# Designing a minibinder against a LuxR family regulator

The target is a LuxR family transcriptional regulator from Thermoanaerobacterium.

Target sequence: MNSKELYREILFSKRRCASIGLKDSINFPLVTLSKKDLKVKLNENMKLINIFRNCIDNIIDAVKEKYMFLLTDQDGCLLNLLCNNNVYRYIDKFGFRIGTYFTENSLGTNAISMAINVKRCVFLTPQDHYCGILKKWYCIASPLIIDEKTIGYLDVSTIEHDMAEEMVALTELLVYQIENEYKK

Starting binder: MYKLEGLTPEEIEKAEKEFEEFKKHLEKRRIFSFIAPDSLEKLYELVAKILLIMGDESFAKIAFQKAEELKN

Backbone model:
């Protein structure tokens, strides 16, 4: 999908969010998995979560200080999150916890919801997001695909100014490594 | 950094194969469709730098070589 098509899909996503009455002023995600259901989901995805952690542990701390790394299942439910303590404190006050859905009906247009919609790697600037609480992030999200089935999504996000090439390189190299490790 | 010094022919062949598999990955993901052609050199250079950080020196050296091949 070229950038013009992605821009159009983002506009359609924002229109869907408005049409269902989602306020862009929400302070917290609207959809979060219960503790009971989360325990089951984490157990079902333990292999993917472990591979995600191991792959990111191979990156030096300086790279981890620039970026937040999110792993979701195929439905956009947050399975794991890695970032430095300053970023963690920032997002924690907005309720971004394991079990949060990064779907349109929960957080509005975001990189994970767009990757779900278009089934490809997507890059969103701050202004591309629907909800105000997301409008400082540059985000790349990409599907994790095993045997032509999406098993989850990787998101790499930063508040630093436009670093698109670095984010693409990092994201797709990590996706490549996670998928290869998963197939073993 | 831009040279393959210190790599055996076997290491070079393995790293070339790995880079080709990575290129196929990027193609399947349609990454080339939203990366400007003049940005591809920078993409490969960044991949190479990340690979050095990860300790994959042979793959990194090949990725640097591929980035240099796109200059001029």
């Amino acid at each position: 999908m070229n950038s013009k098509e992605l821009y159009r899909e983002i506009l359609f996503s924002k229109r869907r969010c408005a049409s269902i009455g989602l306020k862009d002023s929400i302070n917290f995600p609207l959809v979060t998995l219960s503790k009971k259901d989360l325990k089951v989901k984490l157990n079902e995805n333990m292999k993917l979560i472990n591979i995600f952690r191991n792959c990111i542990d191979n990156i030096i701390d300086a790279v981890k200080e620039k970026y937040m790394f999110l792993l979701t299942d195929q439905d956009g439910c947050l399975l794991n999150l890695l970032c430095n303590n300053n970023v963690y404190r920032y997002i924690d006050k907005f309720g971004f916890r394991i079990g949060t859905y990064f779907t349109e009906n929960s957080l509005g247009t975001n990189a994970i919801s767009m990757a779900i919609n278009v089934k490809r790697c997507v890059f969103l600037t701050p202004q591309d997001h629907y909800c105000g609480i997301l409008k400082k992030w540059y985000c790349i999200a990409s599907p994790l695909i095993i045997d032509e089935k999406t098993i989850g999504y990787l998101d790499v996000s930063t508040i630093e100014h436009d670093m698109a090439e670095e984010m693409v390189a990092l994201t797709e190299l990590l996706v490549y490594q996670i998928e290869n490790e998963y197939k073993k | 950094m831009y040279k393959l010094e210190g790599l055996t022919p076997e290491e070079i062949e393995k790293a070339e194969k790995e880079f080709e598999e990575f290129k196929k990955h990027l193609e399947k993901r349609r990454i080339f469709s939203f990366i400007a052609p003049d940005s591809l050199e920078k993409l490969y250079e960044l991949v190479a730098k990340i690979l050095l950080i990860m300790g994959d020196e042979s793959f990194a050296k090949i990725a640097f070589q591929k980035a240099e091949e796109l200059k001029n």

All structures and binding outcomes here are computer predictions, not measurements.

## 1. Ile53 to Trp

Problem: Ile53, in the binder's second helix, rests against the target's Ile59. What happens on changing Ile53 to Trp?

Solution: Predicted binding is weaker, so the starting design remains the baseline. Trp reaches the target's Ile60, Val63 and Glu166, but the binder's Arg29 loses its salt bridge to target Glu179. The bulky ring may gain local contact at the expense of fit elsewhere.

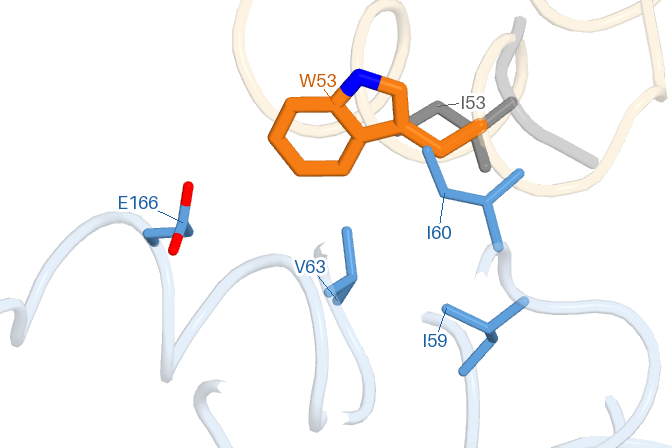
Ile53 (gray, old) to Trp (orange, new), with target residues Ile59, Ile60, Val63 and Glu166 in blue. These views use one predicted model apiece and draw its polar contacts as dashes; the description keeps to bonds found in a majority of the models.

## 2. Leu43 to Ala

Problem: Leu43, also in the second helix, covers the target's Val168 and Ala169. How does the binder fare with Leu43 to Ala?

Solution: The modelled interaction gets much weaker, and the edit is dropped. No reliable bound arrangement emerges. A lone methyl group probably leaves this hydrophobic patch poorly covered.

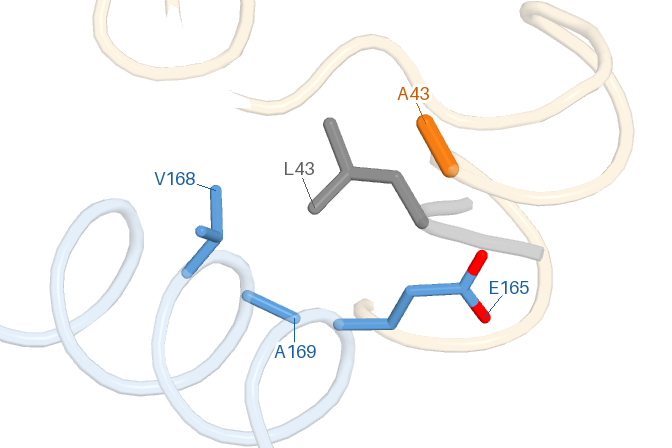
Leu43 to Ala, beside target Glu165, Val168 and Ala169.

## 3. Ile50 to Thr

Problem: The second helix sets Ile50 against the target's Ala169, Leu170 and Leu173. What does Ile50 to Thr do?

Solution: Predicted binding is far weaker, and Ile stays. Thr touches the same residues, but it is smaller and carries a hydroxyl. Burying that polar group among nonpolar side chains is likely to be costly.

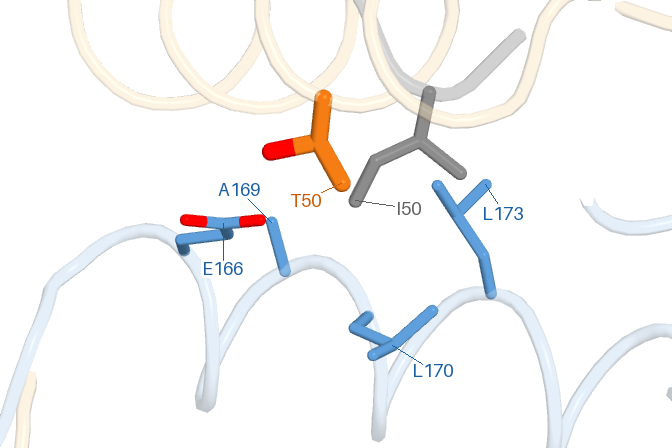
Ile50 to Thr, with target Ala169, Leu170 and Leu173.

## 4. Arg29 to Trp

Problem: From the binder's first helix, Arg29 hydrogen-bonds to the target's Ser142 and Pro143 backbone, lies against Ile145 and forms a salt bridge with Glu179. What follows from Arg29 to Trp?

Solution: The baseline holds, because the modelled interaction gets much weaker. Trp retains only the contact with Ile145. A neutral ring apparently cannot replace arginine's guanidinium group, which offers positive charge and hydrogen-bond donors pointing in several directions.

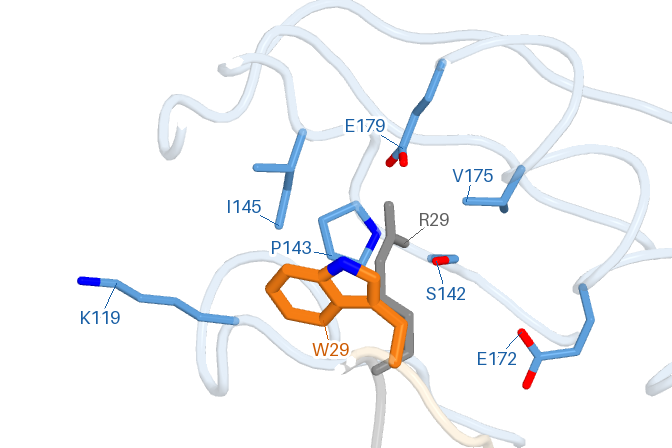
Arg29 to Trp, among target Ser142, Pro143, Ile145 and Glu179.

## 5. Leu26 to His

Problem: Leu26, in the first helix, leans on the target's Glu172. How does Leu26 to His compare?

Solution: Predicted binding is weaker, so Leu remains. His26 hydrogen-bonds to Glu172, while the binder's neighboring His25 loses its hydrogen bonds to that residue. The edit seems to trade one polar partner for another while giving up leucine's nonpolar packing.

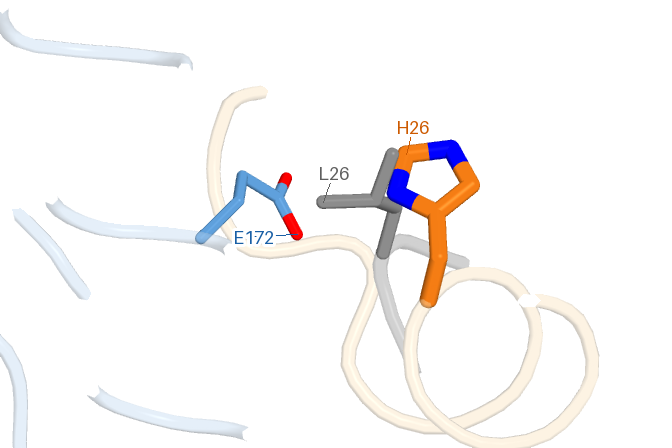
Leu26 to His, next to target Glu172.

## 6. Arg29 to Lys

Problem: The binder's Arg29 engages the target's Ser142, Pro143, Ile145 and Glu179. What is the effect of Arg29 to Lys, which keeps the positive charge?

Solution: The modelled interaction gets weaker, and the edit is set aside. Lys finds no lasting partner on the target. Charge alone seems insufficient: the shorter side chain, ending in a single amino group, probably cannot span the same site.

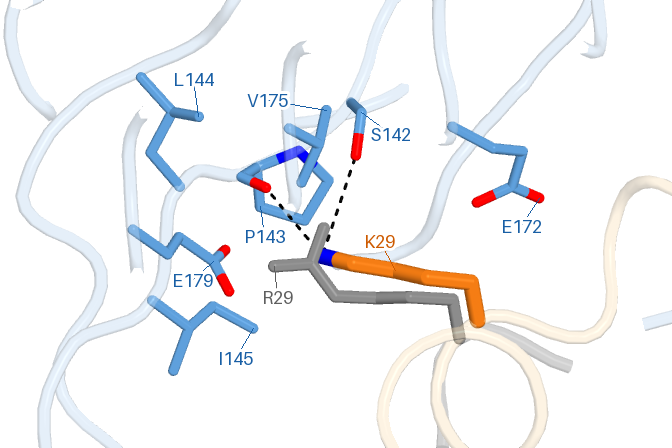
Arg29 to Lys, with target Ser142, Pro143, Ile145 and Glu179.

## 7. Phe22 to Trp

Problem: Phe22, in the first helix, sits against the target's Leu173 and Tyr176. What comes of Phe22 to Trp?

Solution: Predicted binding is much weaker, and Phe is retained. Trp keeps Tyr176 but loses Leu173, and the binder's His25 no longer hydrogen-bonds to target Glu172. The larger ring may not seat in the same space, nudging the helix out of position.

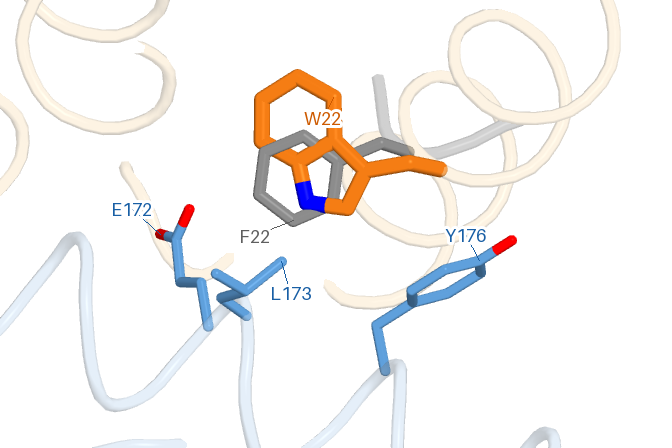
Phe22 to Trp, near target Glu172, Leu173 and Tyr176.

## 8. Leu51 to Phe

Problem: Leu51, in the second helix, touches the target's Leu173. Where does Leu51 to Phe leave the design?

Solution: With the modelled interaction weaker, the baseline is unchanged. Phe still meets Leu173, and new contacts appear elsewhere, including binder Lys42 against target Glu165. The contacts do not explain the loss.

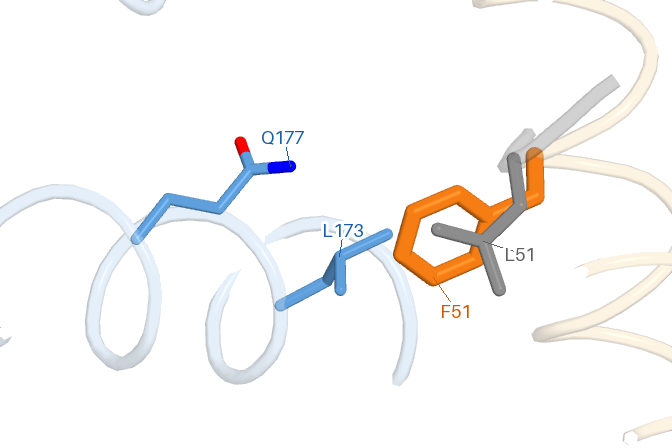
Leu51 to Phe, beside target Leu173 and Gln177.

## 9. Leu43 to Phe

Problem: The binder's Leu43 lies over the target's Val168 and Ala169. What happens with Leu43 to Phe?

Solution: Predicted binding is stronger, and this design becomes the baseline. Phe covers the same residues, while the binder's Met54 exchanges target Gln177 for Leu174. Together with the Ala result, this suggests that the patch rewards a broad hydrophobic side chain.

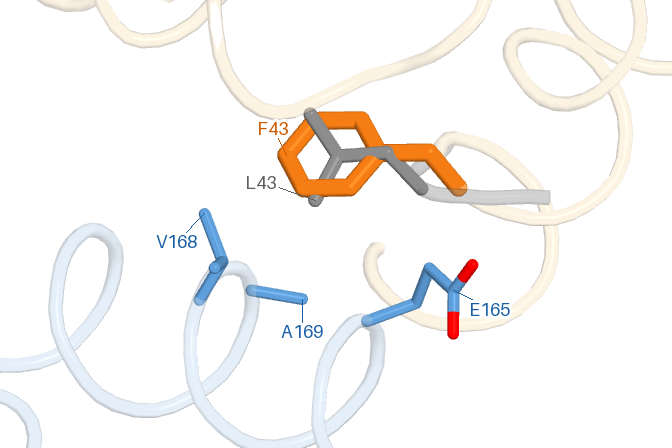
Leu43 to Phe, with target Glu165, Val168 and Ala169.

## 10. Val47 to Ile

Problem: In the new baseline, Val47 of the second helix contacts the target's Leu173. What does Val47 to Ile bring?

Solution: Predicted binding is about the same, so Val stays. Ile also reaches the target's Ala169. The site appears to have room for the added carbon without gaining much from it.

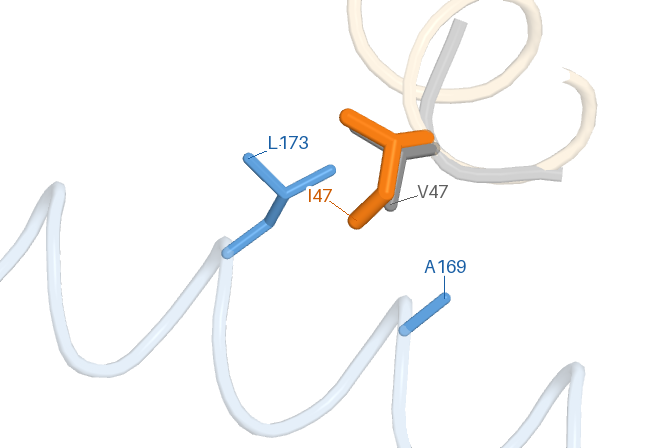
Val47 to Ile, against target Ala169 and Leu173.

## 11. Phe34 to Val

Problem: Phe34, in the loop between the binder's helices, rests on the target's Cys121 and Val122. How does Phe34 to Val turn out?

Solution: The modelled interaction gets weaker, and the edit is discarded. Val leaves those residues and touches the target's Met1 instead. It is probably too short to anchor the loop where the ring does.

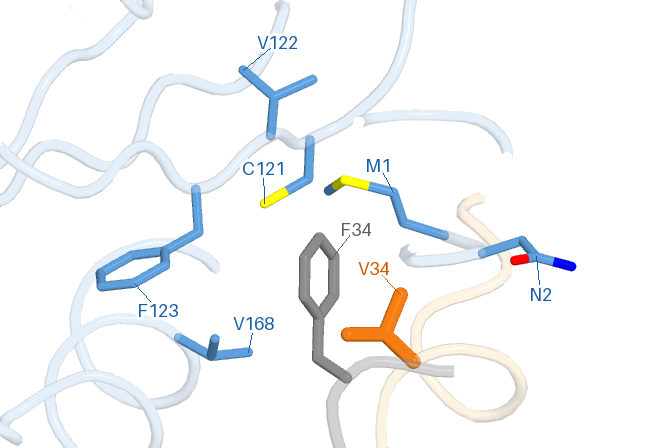
Phe34 to Val, near target Met1, Cys121 and Val122.

## 12. Arg29 to Lys

Problem: With Phe43 in place, the binder's Arg29 forms salt bridges with the target's Glu172 and Glu179, hydrogen-bonds to the Pro143 backbone and touches Ile145. What does Arg29 to Lys do in this setting?

Solution: Predicted binding is far weaker, and Arg stays. Lys only grazes Ile145 and Glu179, and the binder shifts on the target. Arginine's network of polar contacts likely helps fix the orientation of the whole binder.

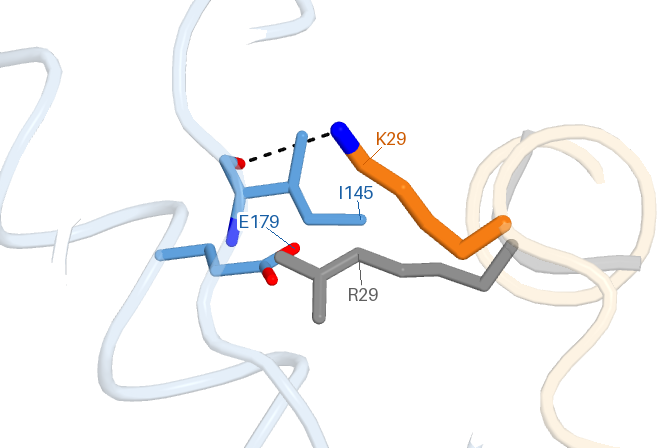
Arg29 to Lys, with the old binder overlaid on the new pose, near target Ile145 and Glu179.

## 13. Ile50 to Arg

Problem: The binder's Ile50 nestles among the target's Ala169, Leu170 and Leu173. What results from Ile50 to Arg?

Solution: The modelled interaction gets much weaker, so the edit is rejected. The complex can no longer be predicted with confidence. As with Thr, the likely trouble is polarity in a hydrophobic site, here compounded by length and a full charge.

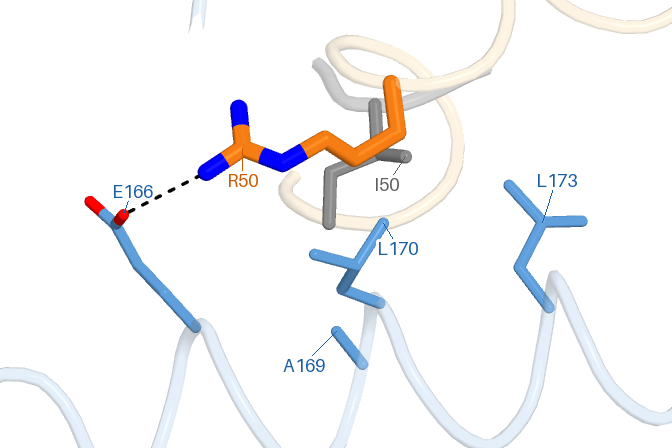
Ile50 to Arg, with target Ala169, Leu170 and Leu173.

## 14. Phe43 to Ile

Problem: The binder's Phe43 covers the target's Val168 and Ala169. How does the design respond to Phe43 to Ile?

Solution: Phe keeps its place, as predicted binding is much weaker. Ile touches the same residues plus target Glu165, but binder His25 loses its hydrogen bond to target Glu172. Hydrophobicity alone seems inadequate: a side chain branching close to the backbone may fit less well than a flat ring.

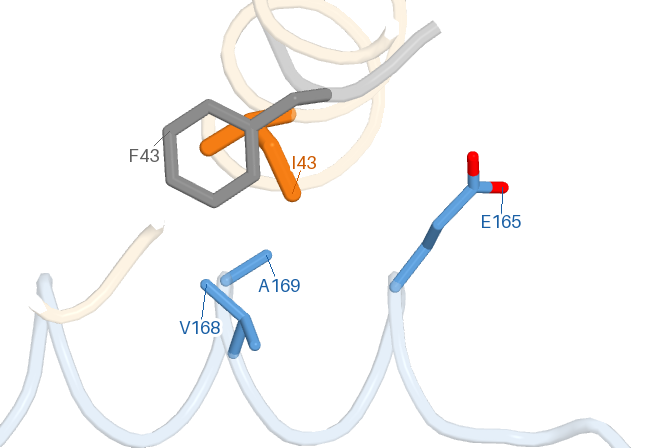
Phe43 to Ile, beside target Glu165, Val168 and Ala169.

## 15. Ser33 to Asp

Problem: Ser33, in the binder's loop, only brushes the target's Met1. What is the result of Ser33 to Asp?

Solution: The modelled interaction gets stronger, and Asp33 joins Phe43 in the baseline. Asp merely skims the target's Met1 and Asn2, so direct contacts do not account for the gain. Its negative charge might suit the target's nearby Arg120, though no salt bridge appears.

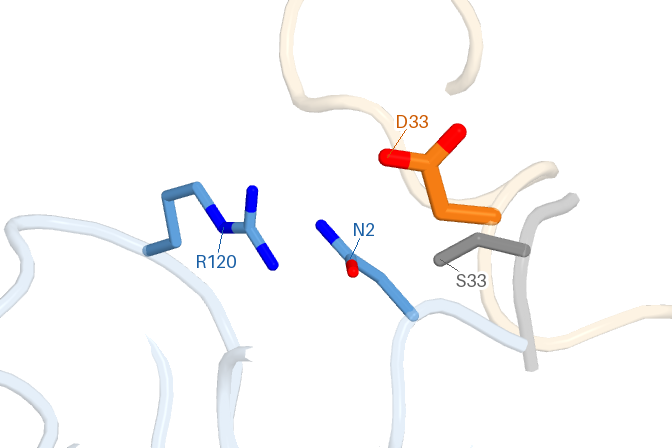
Ser33 to Asp, near target Asn2 and Arg120.

## 16. Ile31 to Val

Problem: Ile31, in the same loop, contacts the target's Cys121 and Glu172. What about Ile31 to Val?

Solution: Predicted binding is essentially unchanged, and Ile is kept. Val holds those contacts and adds target Val168. The binder's Arg29 gains a backbone hydrogen bond to target Cys121 but loses its bond to Ser142, so the changes may offset each other.

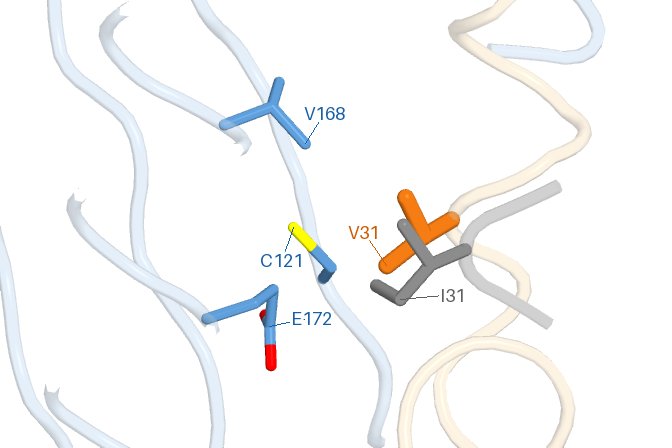
Ile31 to Val, with target Cys121, Val168 and Glu172.

## 17. Glu21 to Asp

Problem: Glu21, in the first helix, makes only glancing contact with the target's Tyr176. How does Glu21 to Asp fare?

Solution: The modelled interaction stays about level, and so the baseline stands. Asp is just as loosely engaged with Tyr176. Shortening an acidic side chain at the rim probably matters little.

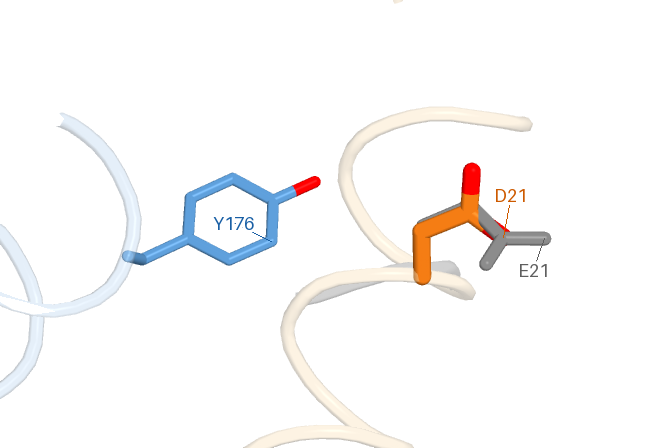
Glu21 to Asp, beside target Tyr176.

## The resulting design

The best design carries Leu43 to Phe and Ser33 to Asp. Its predicted binding is much stronger than the starting binder's, and its interface is modelled with confidence.

Final binder: MYKLEGLTPEEIEKAEKEFEEFKKHLEKRRIFDFIAPDSLEKFYELVAKILLIMGDESFAKIAFQKAEELKN

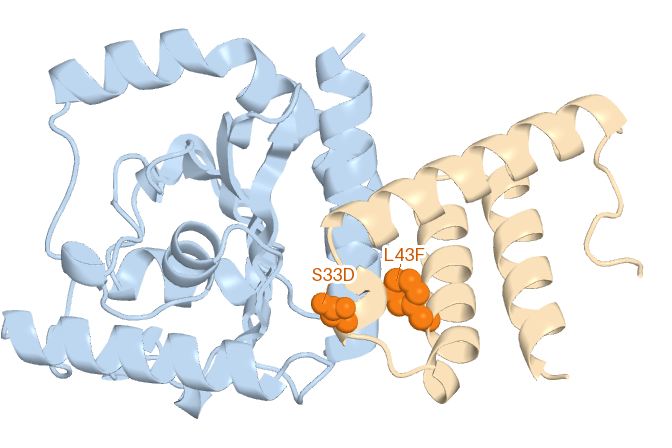
The final complex, with the target pale blue, the binder pale orange and the changed side chains as orange spheres.

## What this target wants

The predictions favor close hydrophobic packing along the target helix bearing Val168, Ala169, Leu170, Leu173 and Tyr176. On the binder, that means Phe at 43, Ile at 50, Phe at 22 and Leu at 51, with either Val or Ile at 47. Ile53 and Met54 extend this face to the target's Ile59.

Beside it, the predictions favor Arg at binder position 29, linking the target's Ser142, Pro143, Glu172 and Glu179. Leu26 is preferred to His, which appears to compete with the binder's His25 for target Glu172. The binder's loop does best with Phe34 against target Cys121 and Asp at 33, while position 31 accepts Ile or Val.

The changes to avoid, on these predictions, are polar or charged side chains at binder position 50, Ala or Ile at 43, Lys or Trp at 29, Val at 34, and the bulkier rings tried at 22, 51 and 53. Extra contacts alone do not ensure stronger predicted binding; shape and chemistry have to suit each site.